# A nanobody on the sheet of a BamE domain

The surface this nanobody covers is mostly β-sheet: a strand edge that offers backbone hydrogen bonds, and an adjoining face that mixes hydrophobic and charged side chains. It belongs to an outer membrane protein assembly factor BamE domain-containing protein from unclassified Betaproteobacteria. Nothing here has been tested at the bench, so all structures and effects on binding are computed predictions.

Target sequence: MTRTISRLLTVTALTLALAGCGSKLNEENFARIQDDMTEQQVIDLLGTPTETSSMGALGMSGTAAVWRDKNAAISVQFVNGKVRLKQFERAKP

Starting nanobody: QVQLVESGGGLVQPGGSLRLSCAASGSIFIFEAMGWYRQAPGKQRELVAHISRGGSTNYADSVKGRFTISRDNAKNTVYLQMNSLKPEDTAVYYCNELLPAAEGYEVVGVSGSGSWGQGTQVTVSS

Modelled complex:
């Protein structure tokens, strides 16, 4: 009679924890990008960007970086070395 | 510094129309992509429509066929024509830039210290 309880506890402990290994491009990490972060701080959070570009406008300059995998993308615009705009995208089904 | 000024909101009956405008003030700014957003009381701000610099448009499902986004790059102005308005369209409407979306992806969130204007109130009630 007492052995039934042990089997139930063992089963619930395990499932999985693999989601975090595959991608840093998720809503939790997107929320952690803050306006005062530098490009390096965002790289520390998300890893090396998939691509970067310079952007220019009359009286403005900045850079943009994109992190992309099969499920999601995060785009960040930097002005004066700091995050100005962040954008989260999901792959269309 | 660029400021975005929304205008054209108001009170309208269901089925009515409004045209919103979004103008940059102070200096000339070249927009990559621009979006209209709305925020109803107690809800998060949501992207309603966006337009690329080249003129490609995209719409939230709840407004497709009723709303039309357009832009006049010479005037640094973005418009939202809203037809067949419904009570659920009641919100404060904002414009802002967004970054180009990757092919095969859709934008689900935008945030940042970029200039949010005061917005323009749209109220649809009978």
């Amino acid at each position: 009679m007492t052995r039934t309880i042990s089997r139930l506890l063992t089963v619930t402990a395990l499932t999985l924890a693999l989601a975090g290994c595959g991608s840093k491009l998720n809503e939790e990490n997107f929320a952690r990008i803050q306006d005062d972060m530098t490009e390096q701080q965002v790289i520390d959070l998300l890893g090396t960007p998939t691509e970067t570009s310079s952007m220019g406008a009359l009286g403005m300059s900045g850079t943009a970086a994109v992190w992309r995998d099969k499920n999601a993308a995060i785009s960040v615009q930097f002005v004066n070395g700091k995050v100005r705009l962040k954008q989260f995208e999901r792959a269309k089904p | 510094q660029v400021q975005l000024v929304e205008s054209g909101g108001g009170l309208v009956q269901p089925g009515g129309s409004l045209r919103l405008s979004c103008a940059a003030s102070g200096s000339i700014f070249i927009f990559e992509a621009m979006g209209w957003y709305r925020q109803a009381p107690g809800k998060q701000r949501e992207l309603v429509a966006h337009i690329s610099r080249g003129g490609s448009t995209n719409y939230a499902d709840s407004v497709k066929g009723r709303f039309t986004i357009s832009r006049d790059n010479a005037k640094n102005t973005v418009y939202l024509q809203m037809n067949s308005l419904k009570p659920e369209d009641t919100a404060v409407y904002y414009c802002n830039e967004l970054l180009p979306a990757a092919e095969g992806y859709e934008v689900v969130g935008v945030s940042g210290s970029g200039s949010w204007g005061q917005g323009t109130q749209v109220t649809v009630s009978s």

Numbering runs sequentially along each chain, with no antibody scheme. At the start, the binder's CDR3 lies along the target from Arg84 to Lys92, pairing backbone to backbone like an extra strand, while CDR1 reaches the target's Met60. Every change is made in the binder, and each mutant is built on and compared with the reference, the best design so far.

## The CDR3 tip and the CDR1 rim

Judged against the reference, the Tyr105→Met mutant's predicted hold on the target is neither firmer nor looser. Tyrosine lies against the target's Arg68, Ala72, Ala73 and Glu89 to Ala91, and hydrogen-bonds to the Asp69 backbone. Methionine gives up Arg68, Ala73 and that bond, keeps the rest and adds Asn71. A flexible hydrophobic chain apparently substitutes for the ring, but the reference stays.

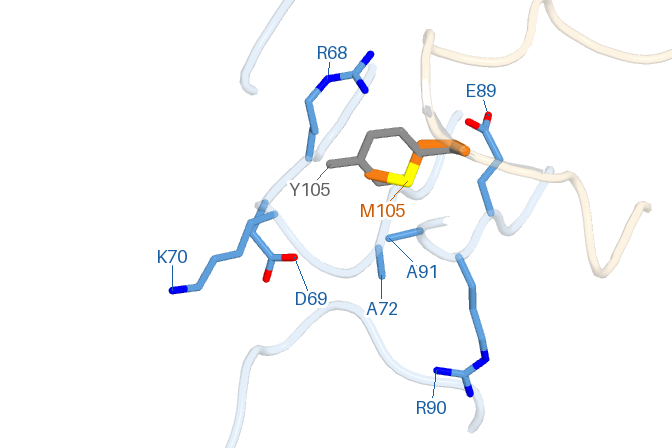
Tyr105→Met, with the old side chain in gray, the new in orange, and target residues including Arg68, Ala72 and Glu89 in blue. Throughout, dashed lines are the polar contacts of just the one model drawn; the text follows the consensus of the predictions, so the two can differ.

It would seem that Leu98→Tyr with Ala102→Lys leaves predicted affinity where it was. Leu98 only grazes the target, and tyrosine finds no lasting partner. Lys102 trades the target's Arg68 for Val66 and keeps the bond to Glu89, which comes from the binder's backbone and needs no particular side chain. Neither change is kept.

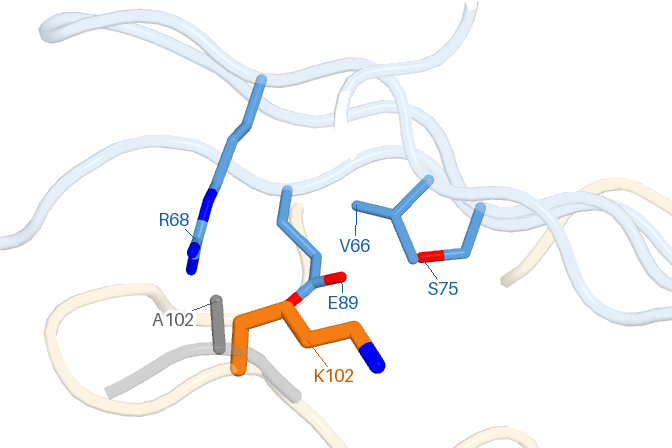
Ala102→Lys with the target's Val66, Arg68 and Glu89.

The Phe29→Tyr mutant, modelled with the target, is seemingly no different as a binder. Phenylalanine rests on the target's Met60, whereas the more polar tyrosine makes no steady contact. That CDR1 contact therefore looks dispensable, and the reference stands.

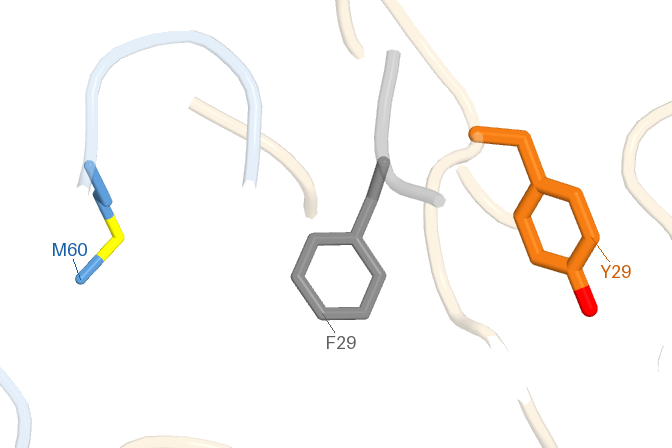
Phe29→Tyr beside the target's Met60.

The binder is altered by Tyr105→Gln and Ser111→Tyr, and its predicted grip loosens. No reliable complex emerges, so the new contacts are unknown. Polar glutamine may suit the site at the target's Ala72 and Ala91 less well than tyrosine or methionine, but the change at 111 could also be responsible.

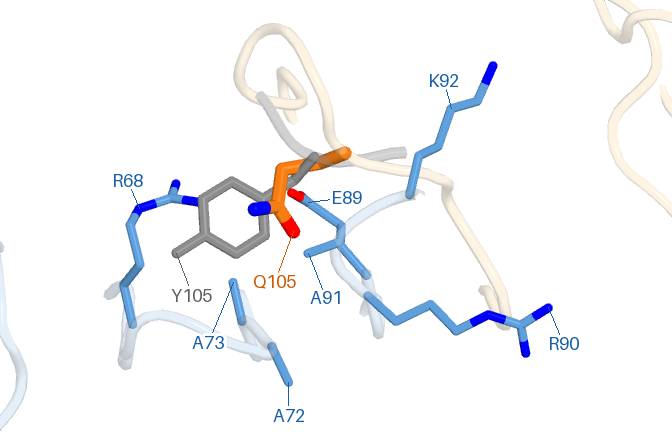
Tyr105→Gln with the target's Arg68, Ala72, Ala73 and Glu89 to Lys92.

## The sheet face and the paired strand

There is reason to expect that Glu32→Val, Glu97→Ile, Ser111→Trp and Gly112→Asn together make binding neither stronger nor weaker. Ile97 still touches the target's Leu85 but cannot form glutamate's salt bridge to Arg84. Trp111 keeps its backbone pairing with the target's Lys86 and adds Asp35, Asn112 meets Leu85, and CDR1 gains Met55 and Val79. These gains may offset the lost bridge. The set is not retained.

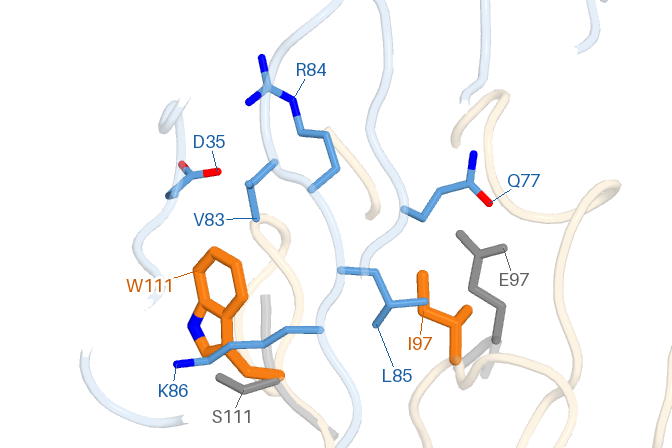
Ser111→Trp and Glu97→Ile with the target's Asp35, Arg84, Leu85 and Lys86.

Against the reference, the mutant with Leu99→Phe and Ser113→Tyr has about the same computed hold. Leu99 sits on the sheet face among the target's Ser75, Val76, Gln77, Leu85 and Gln87, and phenylalanine keeps these while adding Ala64. Tyr113 gains hydrogen bonds to the target's Lys86 and Ile33 backbone, though the binder's Val110 leaves Leu85. The added contact brings no net benefit, and the reference stays.

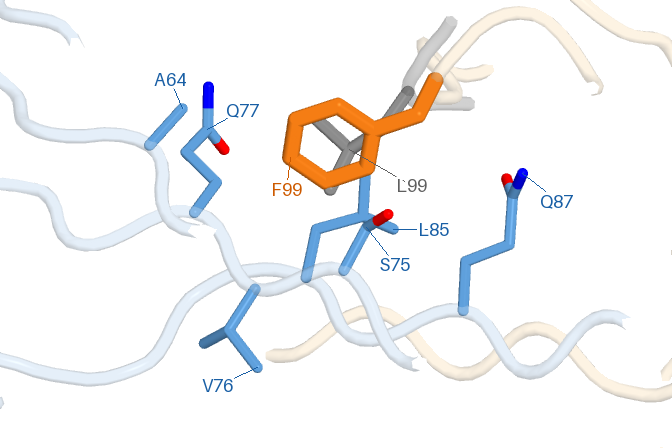
Leu99→Phe among the target's Ala64, Ser75, Gln77 and Leu85.

Ala101→Pro with Glu106→Val appears to leave predicted affinity higher. The contacts do not explain it: residue 101 still brushes the target's Gln87 and Glu89, and residue 106 still pairs with the Arg90 backbone and leans on Lys92. Proline may stiffen the loop, and β-branched valine favors a strand, but their contributions cannot be separated. This mutant becomes the reference.

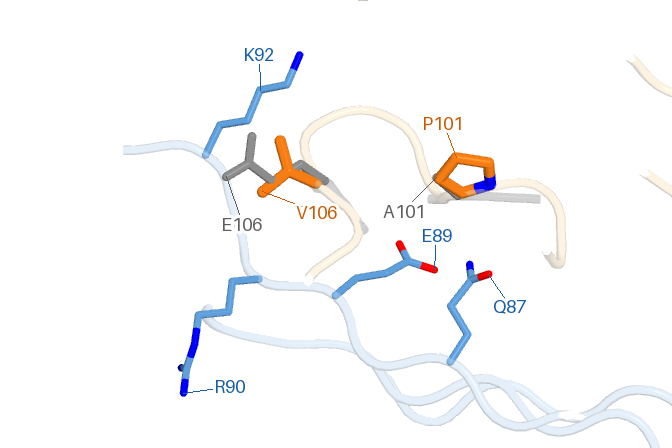
Glu106→Val and Ala101→Pro with the target's Gln87, Glu89, Arg90 and Lys92.

## CDR1 and the strand edge

Modelled with the target, the Glu32→Arg mutant is seemingly a much weaker binder. Glutamate only skims the target's Met55 and Ala57, yet with arginine no dependable pose is found. Since valine was tolerated in an earlier combination, the trouble is more probably arginine's length or positive charge than the loss of the acid.

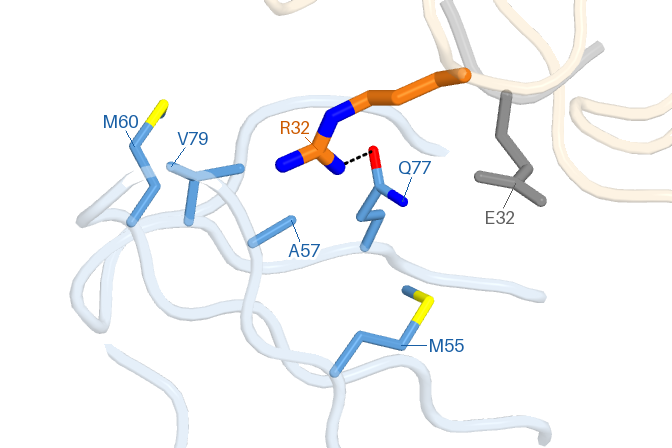
Glu32→Arg near the target's Met55, Ala57 and Gln77.

Glu32→Tyr, Glu97→Thr, Leu98→Ile and Gly109→Ser are made together, and the predicted grip slackens. Tyr32 reaches the target's Gln77, Ile98 stays marginal, and Ser109 preserves the backbone pairing with Phe88. Thr97 loses the salt bridge to the target's Arg84 and most of its contact with Leu85. That is a plausible cost, though it is not isolated.

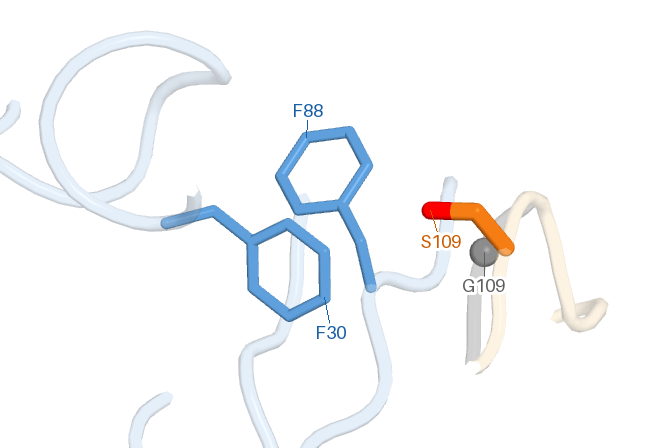
Gly109→Ser with the target's Phe30 and Phe88.

Ile30→Gln with Arg53→Phe can be expected to make binding weaker. The binder's Ile30 lies against the target's Leu58, a hydrophobic match that glutamine largely gives up. Position 53, in CDR2, has no steady contact in either form, so any effect there is probably indirect. The reference is unchanged.

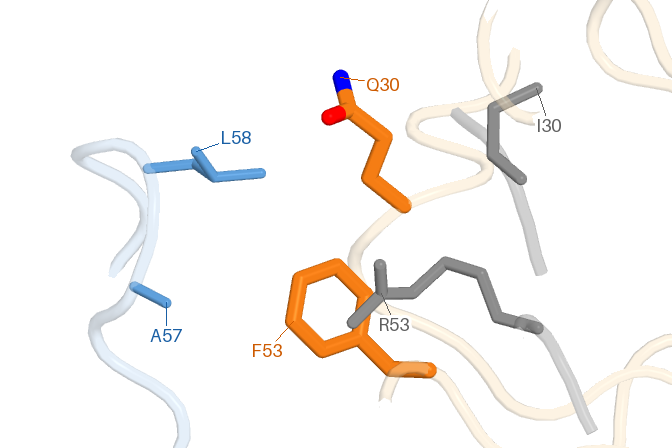
Arg53→Phe and Ile30→Gln with the target's Ala57 and Leu58.

Judged against the reference, the Gly109→Glu mutant's predicted hold is firmer. The backbone pairing with the target's Phe88 persists, and the new side chain lies against Phe30 in a neighboring helix. No salt bridge appears, so the gain may come from glutamate's methylene groups covering the ring, or from replacing a flexible glycine within a strand. Glu109 is carried forward.

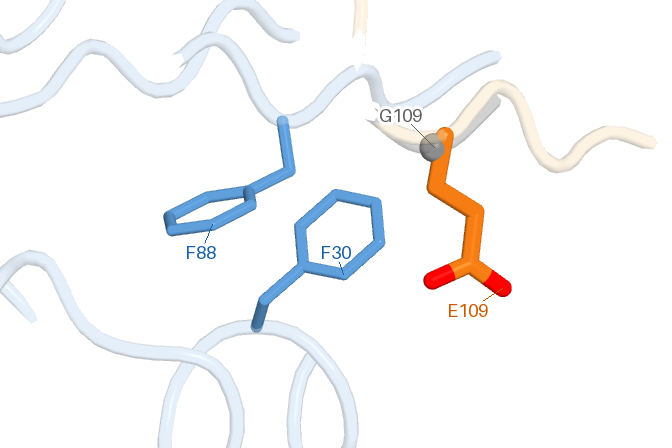
Gly109→Glu with the target's Phe30 and Phe88.

## Around the target's Ser75 and Ala72

It would seem that Leu99→Arg, Tyr105→Val, Ser111→Arg and Ser113→Ile leave predicted affinity far lower. The complex no longer settles into a credible arrangement. Arginine at 99 would put a charge on an uncharged patch, arginine at 111 would face the target's Lys86, and valine may be too short at 105. Any of these could contribute.

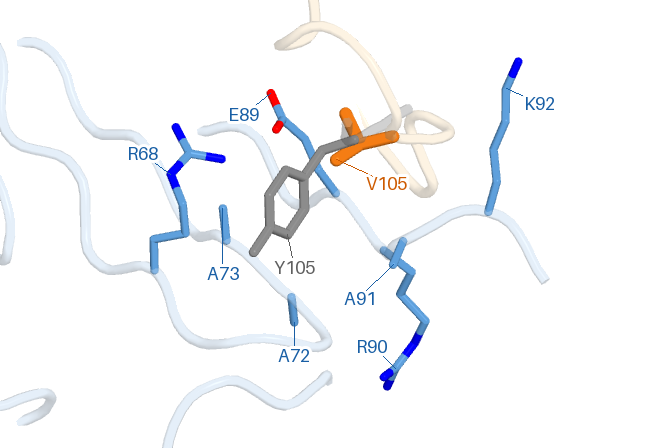
Tyr105→Val with the target's Arg68, Ala72, Ala73 and Glu89 to Lys92.

In the modelled complex, the Leu99→Trp mutant looks a weaker binder. Tryptophan keeps the backbone bond to the target's Gln87 and the contact with Ser75, but moves toward Ala64 and Val66 and leaves Val76, Gln77 and Leu85. Phenylalanine held those contacts, which suggests that the indole is too large for the site.

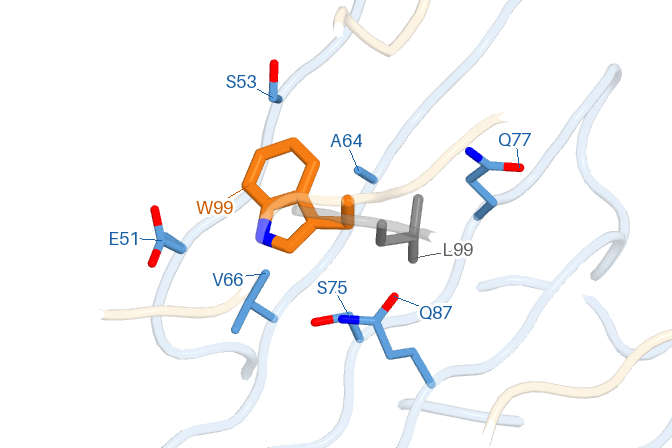
Leu99→Trp with the target's Ala64, Val66, Ser75 and Gln77.

The binder takes Phe29→Ile, Leu98→Asn, Tyr105→Phe and Glu109→Tyr, and its computed grip loosens sharply. Phe105 keeps tyrosine's packing but lacks the bond to the target's Asp69, which methionine lost without penalty. Tyr109 spreads over the target's Glu27, Phe30 and Phe88, while residues 29 and 98 contribute little contact. The binder's Glu97 and Leu99 both lose the target's Leu85, hinting at a poorer seat on the sheet, with no single change clearly responsible.

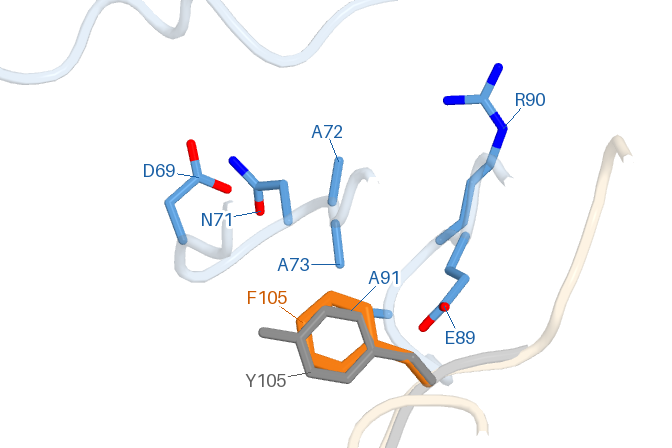
Tyr105→Phe with the target's Asp69, Ala72, Ala73 and Glu89.

## Where CDR1 and CDR3 share the sheet

There is reason to expect that Glu32→Asn, Ala33→Asn, Pro100→Lys and Tyr105→Met make binding stronger. Asn32 exchanges contact with the target's Met55 for a hydrogen bond to Gln77. The binder's Ile28 gains the target's Met60 and Arg84, and its Phe31 gains Ala57. Asn33 and Lys100 make little or no contact, and Met105 sits as it did when it was neutral alone. A better-seated CDR1 is thus a reasonable, unproven explanation. All four changes enter the reference.

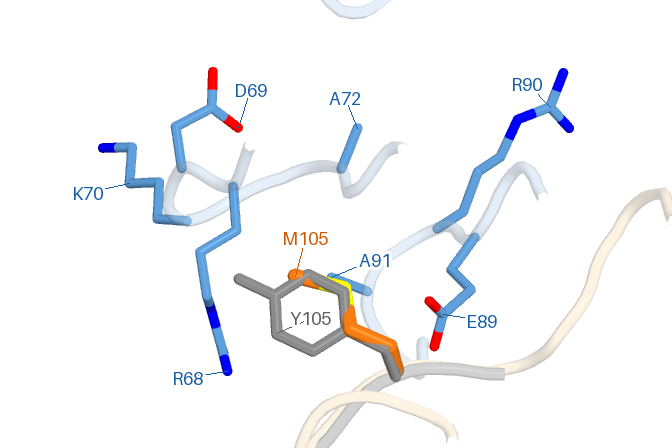
Tyr105→Met with the target's Arg68, Ala72 and Glu89 to Ala91.

Compared with that reference, the mutant with Ile28→Lys, Leu99→Pro, Ser111→Glu and Ser113→Asp has a far looser predicted hold. The binder shifts on the target. Lys28 loses the target's Met60 and Arg84, and Pro99, which has no amide hydrogen, loses the backbone bond to Gln87. The links from Asn32 to the target's Gln77 and from Glu97 to its Arg84 also break. Glu111 gains a salt bridge to the target's Lys86, but Asp113 sits near the like-charged Asp35.

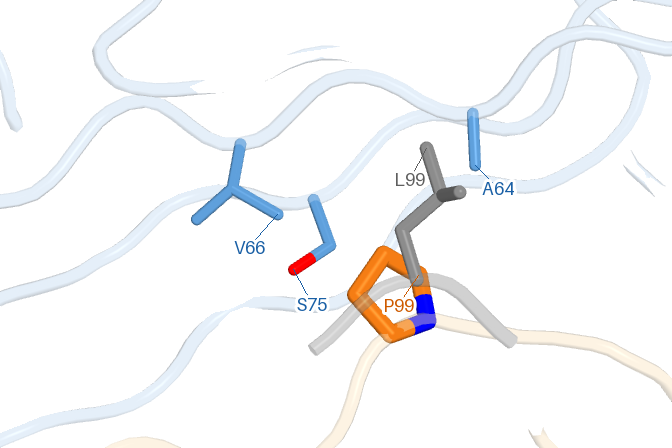
Leu99→Pro with the target's Ala64, Val66 and Ser75, the old binder laid onto the new pose.

Ala102→Tyr seems to leave predicted affinity where it was. Tyrosine keeps the backbone bond to the target's Glu89, lies on Val66 and Arg68, and hydrogen-bonds to Glu51. As with lysine here, a larger side chain fits without evident gain, so alanine stays.

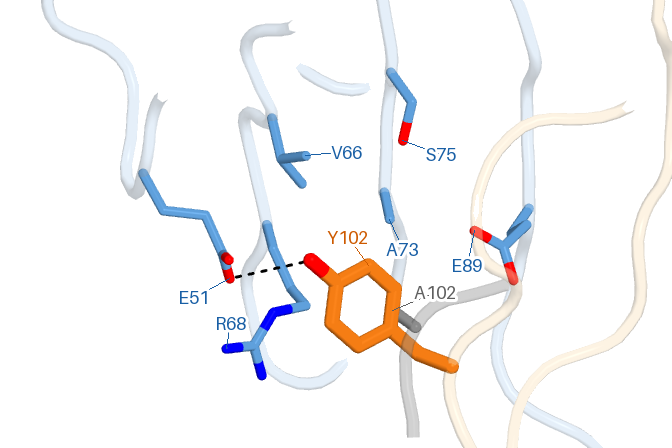
Ala102→Tyr with the target's Glu51, Val66, Arg68 and Glu89.

Modelled with the target, the mutant carrying Ile28→Val, Glu97→Arg, Leu98→Gly and Pro101→Ala is seemingly a much weaker binder. Val28 loses the target's Met60 and Arg84. Arg97 replaces the partner of the target's Arg84 with a like charge, and the binder's Leu99 slips off Gln77. Residues 98 and 101 remain marginal contacts, though glycine and alanine may make the loop more flexible. The individual costs are unresolved.

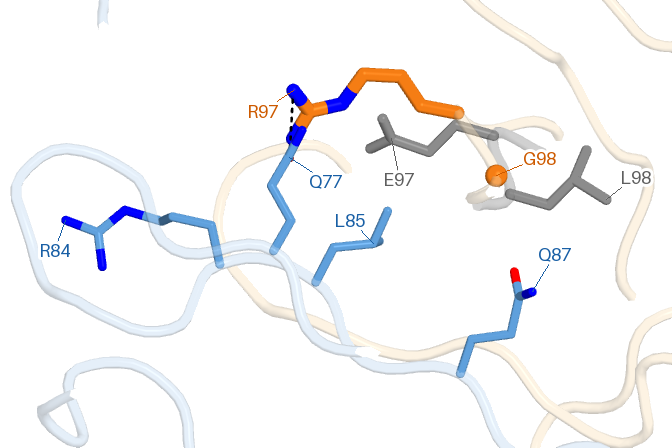
Glu97→Arg and Leu98→Gly with the target's Gln77, Arg84, Leu85 and Gln87.

## What the target wants

The best design carries Glu32→Asn, Ala33→Asn, Pro100→Lys, Ala101→Pro, Tyr105→Met, Glu106→Val and Gly109→Glu. Its interface is confidently modelled, and it is predicted to bind far better than the starting nanobody.

Final nanobody: QVQLVESGGGLVQPGGSLRLSCAASGSIFIFNNMGWYRQAPGKQRELVAHISRGGSTNYADSVKGRFTISRDNAKNTVYLQMNSLKPEDTAVYYCNELLKPAEGMVVVEVSGSGSWGQGTQVTVSS

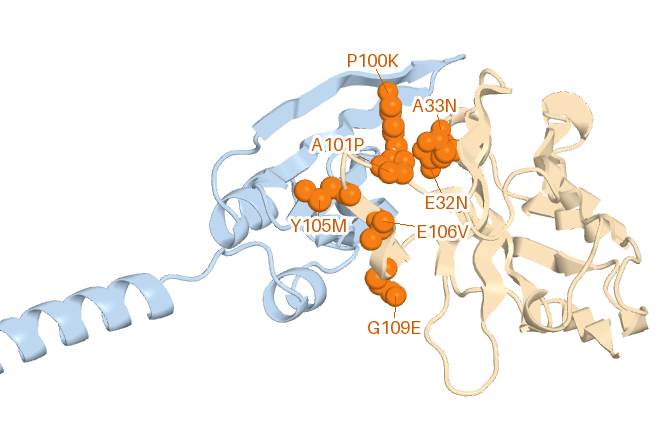
The whole final complex, with the target pale blue, the binder pale orange and side chains that differ from the start as orange spheres.

The predictions favor a CDR3 whose residues 104 to 113 pair with the backbone of the target's Arg84, Lys86, Phe88, Arg90 and Lys92. Along it, they favor valine at 106, introduced together with proline at 101, and glutamate at 109 against the target's Phe30, the only gain traced to a single change. Position 105 accepts tyrosine or methionine.

On the sheet face, they favor leucine at 99, with phenylalanine apparently tolerated, and glutamate at 97 facing the target's Arg84, although that bridge can be lost in some combinations. In CDR1, the favored arrangement has Ile28 and Phe31 on the target's Met60 and a small polar Asn32 bonded to its Gln77.

The clearest changes to avoid are arginine at 32 and tryptophan at 99, each predicted to weaken binding alone. Arginine at 97 or 99, proline at 99, and replacements of Ile28 or Ile30 are suspect, but appear only alongside other changes. Extra bulk at 102, 111 or 113 adds contacts without any demonstrated gain in predicted affinity.